Client: My target is a MafI family immunity protein from Pseudomonadota, possibly just one domain of it. Its sequence is: MENEIQRTIISLIQRFRGRLADELLDDYQSTAEHGEWGVAFENLCEQLFEFDVFPSEQEFQNICELGESMKIDPQKWCFLAPPKS

My starting binder is a nanobody: QVQLQESGGGLEQAGDSLRLSCAASGLNFEDYPMGWFRQAPGKEREFVAYISPEGRITYYTNSVKGRFTISRDNAKNTVYLQMNSLKPEDTAVYYCARLPLLGDRDDEEDYDYWGQGTQVTVSS

Folding the sequences together gives this model.
């Protein structure tokens, strides 16, 4: 259960390799590996927004599932929702 | 041990409404997305609806959009499927299932726990 959350956050972080700097993603991976799962998740979400990296629909579903499972305030991640045309 | 139990199935006429329930036991129900699938006679089991752990995101297969609503009550460890405007093609055994985080909502093989199903029959 705890290992599942940690593996899941790290998997999400790796999804964004090539779209955020490796230095940032390595830092978030290390943060998650030290048990700070919420911090890693929130940092990832803020940097996606800061650098205009827009998650796909599937990636946003993944972000939502993690945020909800960890009981993180939706305002920390819901701004990443894909725009509707 | 995760156990899922569907209930609420029955015989209905076209145009009627029916609500299915799925009670979960033995785990952190509120931490996982849930889905409904159905299997009509002679057909493969198909995805019907998905709901995220706290319900912010839902998805539906095209044939049920606007007629079916998935919801959940995490205090009762229960997921629901409200089925309105029933059609004969909705006749199937309906299954609820739990999806691990980051699983593919449309792929039944990604779901790790399943109920035994409840029969819904819709006559003309």
């Amino acid at each position: 259960m705890e290992n599942e959350i940690q593996r899941t956050i790290i998997s999400l972080i790796q999804r964004f390799r090539g779209r955020l700097a490796d230095e940032l993603l390595d830092d978030y991976q290390s943060t998650a590996e030290h048990g700070e799962w919420g911090v890693a998740f929130e940092n990832l979400c803020e940097q996606l927004f800061e650098f205009d990296v827009f998650p796909s629909e599937q990636e946003f579903q993944n972000i939502c599932e993690l945020g909800e499972s960890m009981k993180i305030d939706p305002q920390k991640w819901c701004f990443l929702a894909p725009p509707k045309s | 041990q995760v156990q899922l139990q569907e209930s609420g199935g029955g015989l209905e006429q076209a145009g009627d409404s029916l609500r299915l329930s799925c009670a979960a036991s033995g785990l952190n129900f509120e931490d996982y997305p849930m889905g409904w699938f159905r299997q009509a006679p002679g057909k493969e089991r198909e995805f019907v609806a998905y709901i995220s752990p706290e319900g912010r995101i839902t998805y539906y297969t095209n044939s049920v959009k606007g007629r079916f609503t998935i919801s959940r009550d995490n205090a009762k460890n229960t997921v629901y499927l409200q089925m309105n405007s029933l059609k004969p093609e909705d006749t199937a055994v309906y299954y609820c299932a739990r999806l691990p985080l980051l699983g593919d909502r449309d792929d039944e093989e990604d779901y790790d726990y399943w109920g035994q199903g409840t029969q819904v029959t819709v006559s003309s």

Where does it sit?

Consultant: On a mostly helical, glutamate-rich surface, formed largely by the target's residues from Met1 to Thr8 and from Glu57 to Lys71. Numbering runs sequentially along each chain, with no antibody scheme. Every structure and outcome here is a computed prediction, not a laboratory measurement. I compare each variant with the working design, meaning the best so far.

Client: What is the expected affinity change for the P33R variant?

Consultant: A large predicted decrease. The binder's Pro33, in CDR1, rests against the target's Glu65, and with arginine there is no reliable pose. Opposite charges look attractive, but this spot probably needs proline's compact, rigid ring.

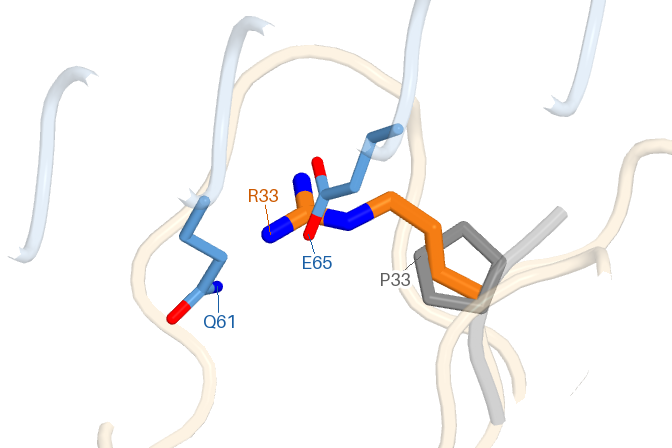
P33R laid onto the earlier design's pose near Gln61 and Glu65, with the old side chain gray, the new one orange and target residues blue. The close-ups each come from a single predicted structure, whose polar contacts are dashed; only those that persist from model to model count as bonds in the text.

Client: Should I be worried or hopeful about L101G?

Consultant: Worried, as binding is predicted to worsen sharply. Leu101 in CDR3 lies against the target's Glu65 and Ser69, and the glycine variant finds no convincing placement. Removing the side chain likely leaves a gap and loosens the loop.

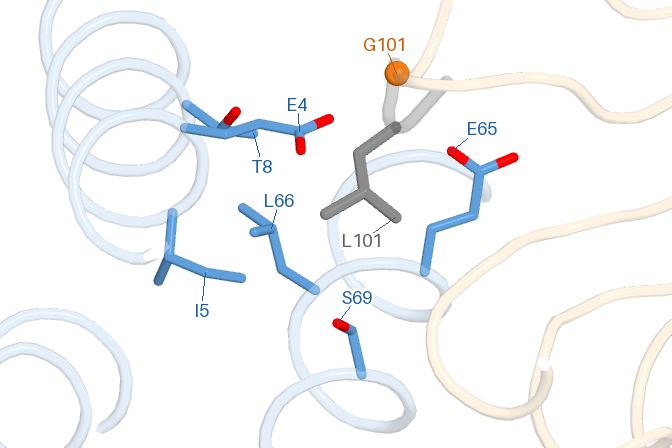
L101G laid onto the earlier design's pose, with target residues Glu4, Ile5, Thr8, Glu65, Leu66 and Ser69.

Client: Gain, loss or no change from D31A?

Consultant: A predicted gain, so this becomes the working design. Asp31 in CDR1 makes a salt bridge with the target's Lys71 and a backbone hydrogen bond to its Ser69. Alanine gives up the bridge, keeps the backbone bond and nestles against the target's Met1. Exposed salt bridges often contribute little, and shedding a negative charge may help on this acidic surface.

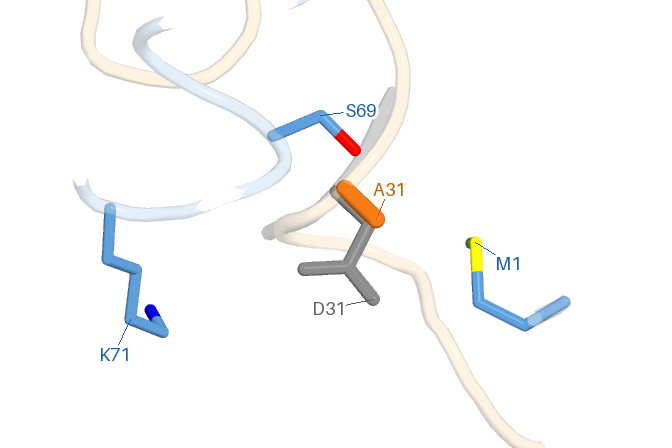
D31A with target residues Met1, Ser69 and Lys71.

Client: Is the Y50F variant better, worse or the same as the working design?

Consultant: Worse, by prediction. Tyr50 in CDR2 hydrogen-bonds to the target's Gln61 and Glu65. Phenylalanine still leans on Gln61 but makes neither bond. Since only the hydroxyl is removed, that group appears to matter.

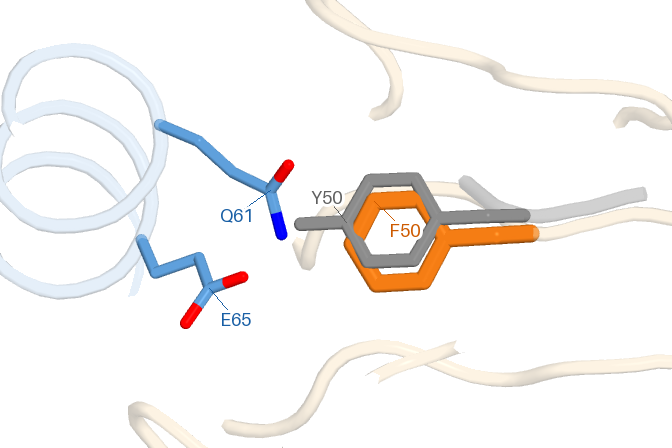
Y50F with target residues Gln61 and Glu65.

Client: Consider P53V. Does it raise, lower or preserve binding?

Consultant: It lowers predicted binding greatly. Pro53 in CDR2 sits against the target's Glu65 and Glu68, and valine leaves the complex without a dependable pose. The two residues are similar in size, so proline's shape or its restraint on the backbone may be what counts.

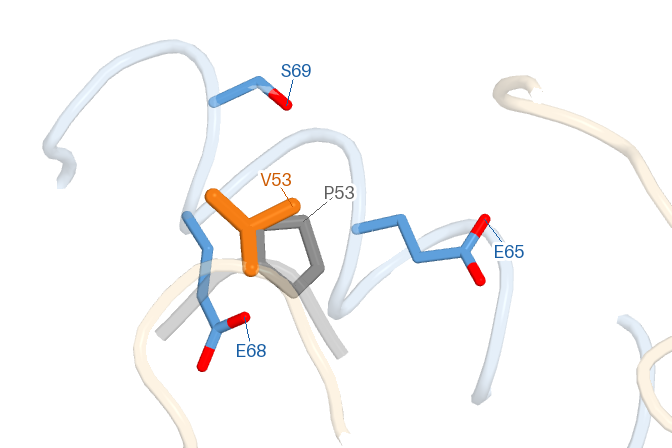
P53V with target residues Glu65, Glu68 and Ser69.

Client: How is affinity expected to change with Y32I?

Consultant: A decrease is predicted. Tyr32 in CDR1 touches the target's Met1 and Glu4 and hydrogen-bonds to the latter. Isoleucine keeps no consistent contact, presumably because it is shorter and has no polar tip.

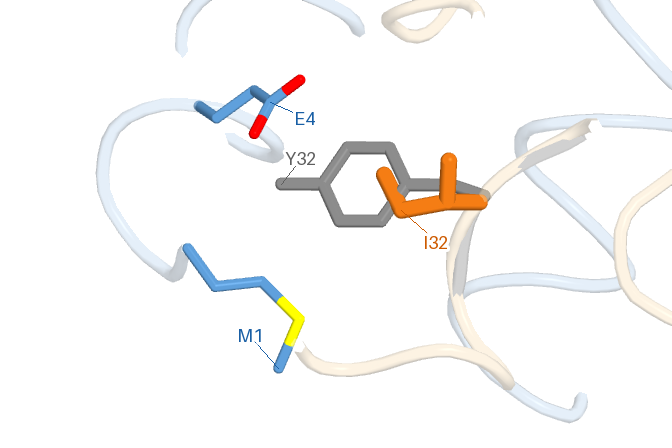
Y32I with target residues Met1 and Glu4.

Client: Does S52Q give me cause for worry or for hope?

Consultant: Worry, since modelled binding falls a long way. Ser52 in CDR2 hydrogen-bonds to the target's Glu68, whereas the glutamine variant cannot be placed with confidence. Glutamine can donate hydrogen bonds too, but is probably too long for this space.

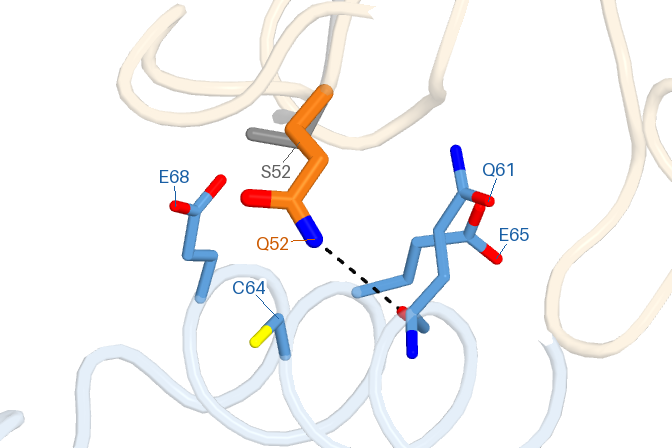
S52Q with target residues Gln61, Cys64, Glu65 and Glu68.

Client: Is R105Q a gain, a loss or no change?

Consultant: No change to speak of in the prediction, so the working design keeps Arg105. This CDR3 residue hydrogen-bonds to the target's Gln61, and glutamine does likewise, while the binder's Ile57 gains contact with Gln61. A positive charge seems dispensable here if the bond survives.

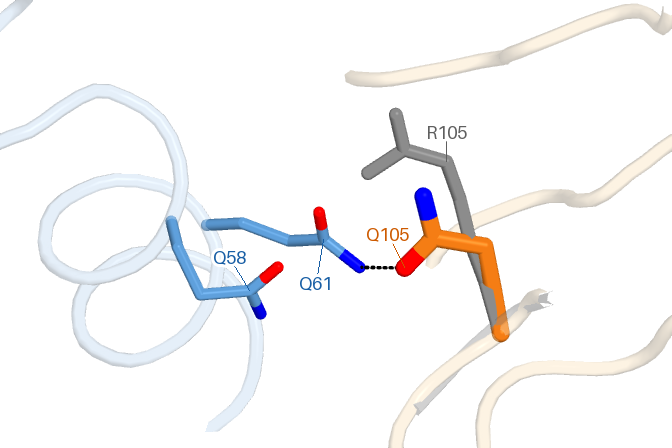
R105Q with target residues Gln58 and Gln61.

Client: Is G103R better, worse or the same for binding?

Consultant: Better in the prediction, and it joins D31A in the working design. Gly103 in CDR3 only grazes the target's Gln58 and Gln61. Arginine brushes those and Glu65 just as lightly, and the binder's Asn28 loses contact with the target's Met1. The contacts don't explain the gain, though long-range attraction to the acidic surface might.

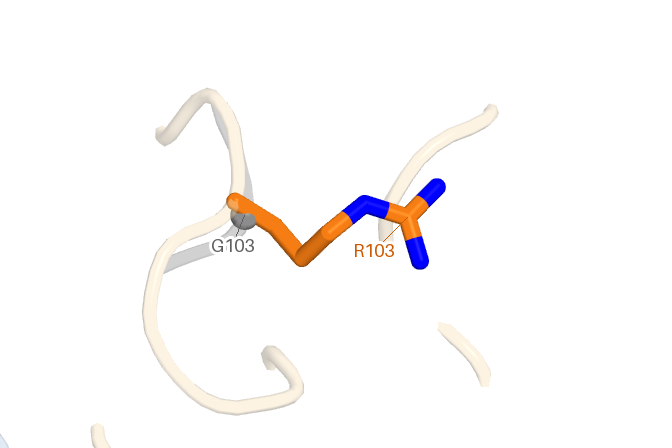
G103R, with no target residue close enough to be drawn.

Client: Does P53K raise, lower or preserve binding?

Consultant: It lowers it steeply in the prediction. Proline's contacts with the target's Glu65 and Glu68 give way to an uncertain pose. Even a charge complementary to those glutamates apparently cannot stand in for the ring.

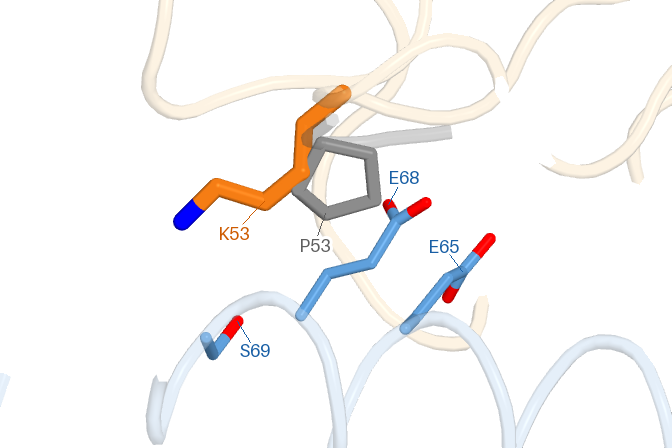
P53K with target residues Glu65, Glu68 and Ser69.

Client: What affinity change should I expect from L102I?

Consultant: A predicted decrease. Leu102 in CDR3 contacts the target's Thr8, Asn62 and Leu66, and its backbone hydrogen-bonds to Glu65. Isoleucine keeps all of this. Elsewhere, the binder's Asn28 regains the target's Met1, and the binder's Glu54 comes near the like-charged target Glu68. None of that clearly explains the loss, but branching next to the backbone may fit less comfortably.

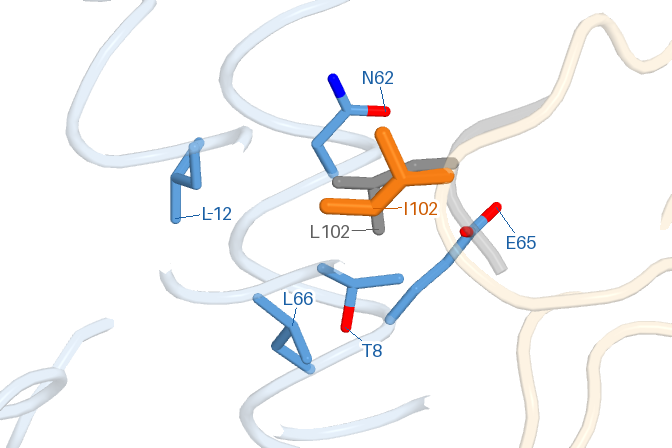
L102I with target residues Thr8, Leu12, Asn62, Glu65 and Leu66.

Client: Should P53D worry me or encourage me?

Consultant: It should worry you, because binding is predicted to be far weaker. No trustworthy pose emerges with aspartate where proline meets the target's Glu65 and Glu68. Repulsion may contribute, but valine and lysine also fare badly, so losing proline is the likelier common cause.

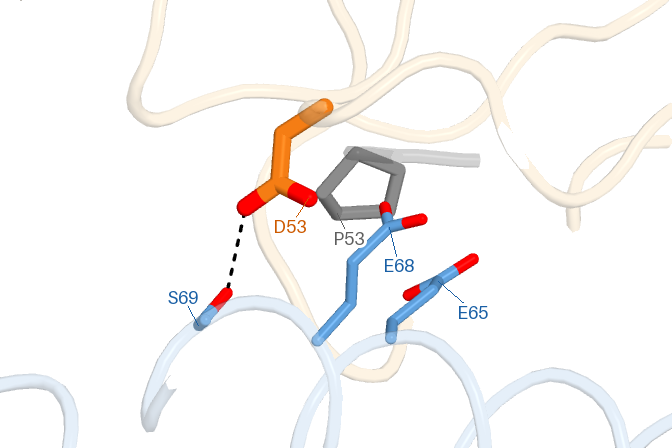
P53D with target residues Glu65, Glu68 and Ser69.

Client: Gain, loss or no change with R105Y?

Consultant: A predicted loss. Arginine's hydrogen bond to the target's Gln61 disappears, and tyrosine only skims that residue. The binder's Tyr50 also stops resting on Gln61, and its Tyr59 loses both its packing and its hydrogen bond with the target's Glu57, although Asn28 recovers its Met1 contact. The stiff ring seems to unsettle its neighbours in a way that flexible glutamine does not.

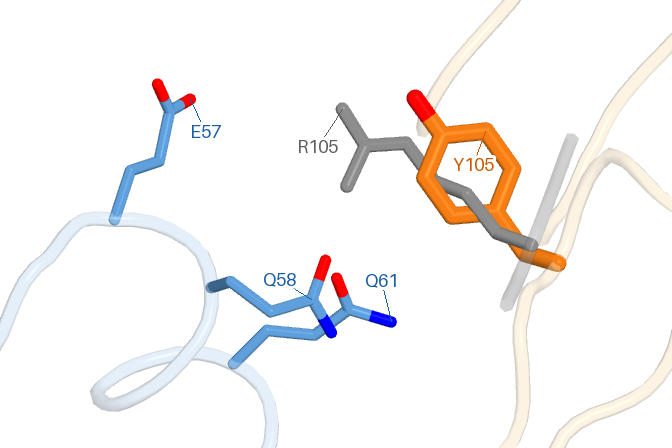
R105Y with target residues Glu57, Gln58 and Gln61.

Client: Is the I57A variant better, worse or the same as the working design?

Consultant: Worse, as modelled. Ile57 in CDR2 covers a hydrophobic patch formed by the target's Phe60 and Cys64, while alanine hardly reaches Cys64. The binder's Tyr59 also loses its bond to the target's Glu57, and the binder's Glu54 nears the target's Glu68. A new contact between the binder's Tyr50 and the target's Glu65 does not compensate. The patch seems to need nonpolar bulk.

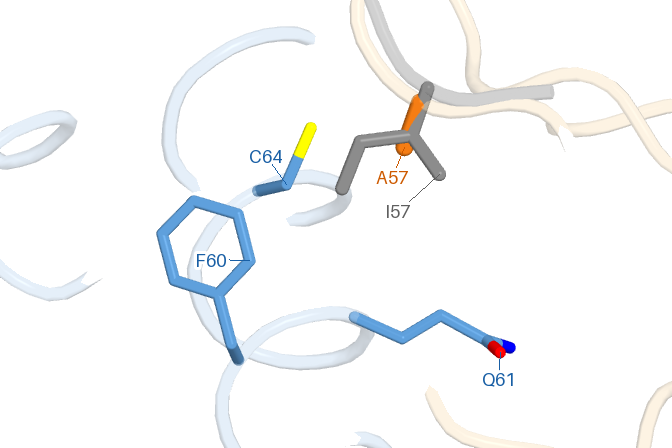
I57A with target residues Phe60, Gln61 and Cys64.

Client: Consider L102N. Is binding raised, lowered or preserved?

Consultant: Raised, by prediction, so the working design takes it on. Asparagine gives up leucine's contact with the target's Leu66 but still touches Thr8 and Asn62 and keeps the backbone bond to Glu65. It adds hydrogen bonds to Glu65 and to the backbone of Asn62. These plausibly outweigh the costs elsewhere: the binder's Tyr59 loses its bond to the target's Glu57, and the binder's Glu54 approaches the target's Glu68. Asparagine branches at the same point as leucine, unlike isoleucine, so it may keep the fit while adding polar partners.

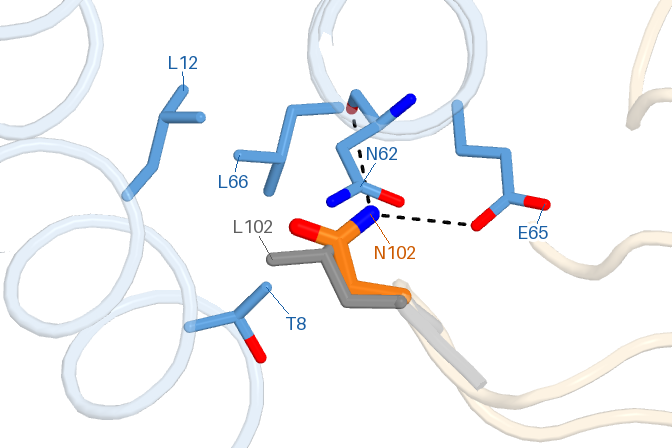
L102N with target residues Thr8, Leu12, Asn62, Glu65 and Leu66.

Client: What is the expected effect of N28I on affinity?

Consultant: A large predicted decrease. Asn28 in CDR1 touches the target's Met1 in the working design, and isoleucine yields no well-defined pose. That contact comes and goes among variants, so it hardly explains the drop. Asparagine may instead support the loop's shape.

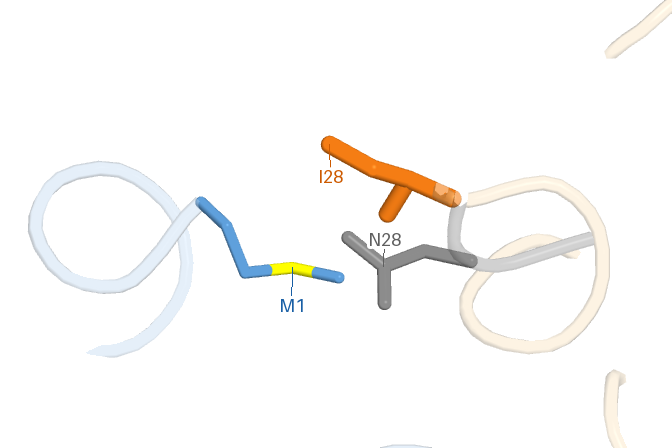
N28I with target residue Met1.

Client: Should I be worried or hopeful about R105E?

Consultant: Worried, as predicted binding is much poorer. Arginine hydrogen-bonds to the target's Gln61, but with glutamate the pose becomes unreliable. Glutamine is nearly the same shape and is tolerated, which points to the negative charge, probably repelled by the target's glutamates.

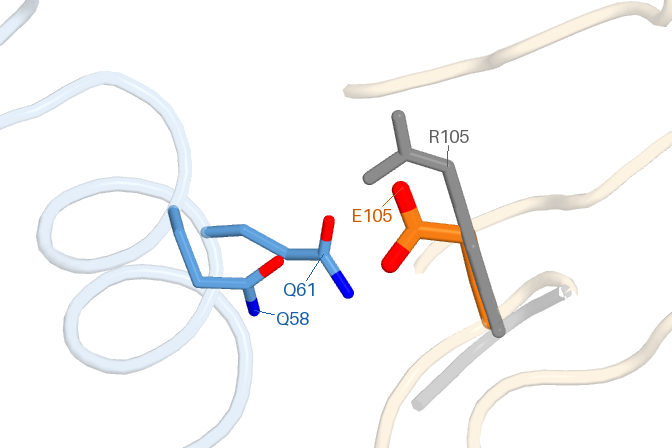
R105E laid onto the earlier design's pose, with target residues Gln58 and Gln61.

Client: Which design comes out best overall?

Consultant: The one with D31A+L102N+G103R. It is predicted to bind far better than the starting nanobody, and its modelled interface is confident. Its sequence is: QVQLQESGGGLEQAGDSLRLSCAASGLNFEAYPMGWFRQAPGKEREFVAYISPEGRITYYTNSVKGRFTISRDNAKNTVYLQMNSLKPEDTAVYYCARLPLNRDRDDEEDYDYWGQGTQVTVSS

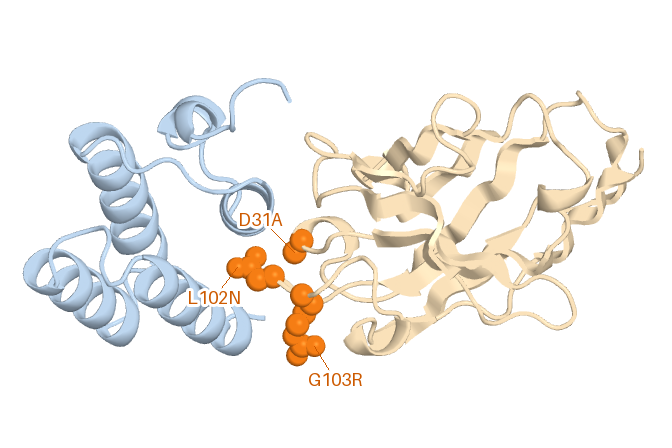
The whole final complex, with the target pale blue, the binder pale orange and side chains that differ from the start as orange spheres.

Client: So what does this target want from a binder?

Consultant: The predictions favor a close fit around the target's Glu65 and Glu68, with well-placed hydrogen bond donors. On the binder, Tyr50 and Asn102 supply these for Glu65, and the small Ser52 does so for Glu68. Tyr32 reaches the target's Glu4, and a flexible donor at binder position 105, arginine or glutamine, serves its Gln61. The binder's Pro33, Pro53 and Leu101 provide shape and packing, while Ile57 covers the target's Phe60 and Cys64. At the binder's edges, the predictions prefer alanine to aspartate at 31, arginine to glycine at 103 and asparagine to isoleucine at 28.

They disfavor replacing either proline, lengthening Ser52, trimming Ile57 or Leu101, and removing the hydroxyl-bearing side chains at 32 and 50. Isoleucine at 102 and tyrosine or glutamate at 105 are also predicted to cost binding. Positive charge appears welcome at the rim of this acidic site, but it does not make up for lost shape at the centre.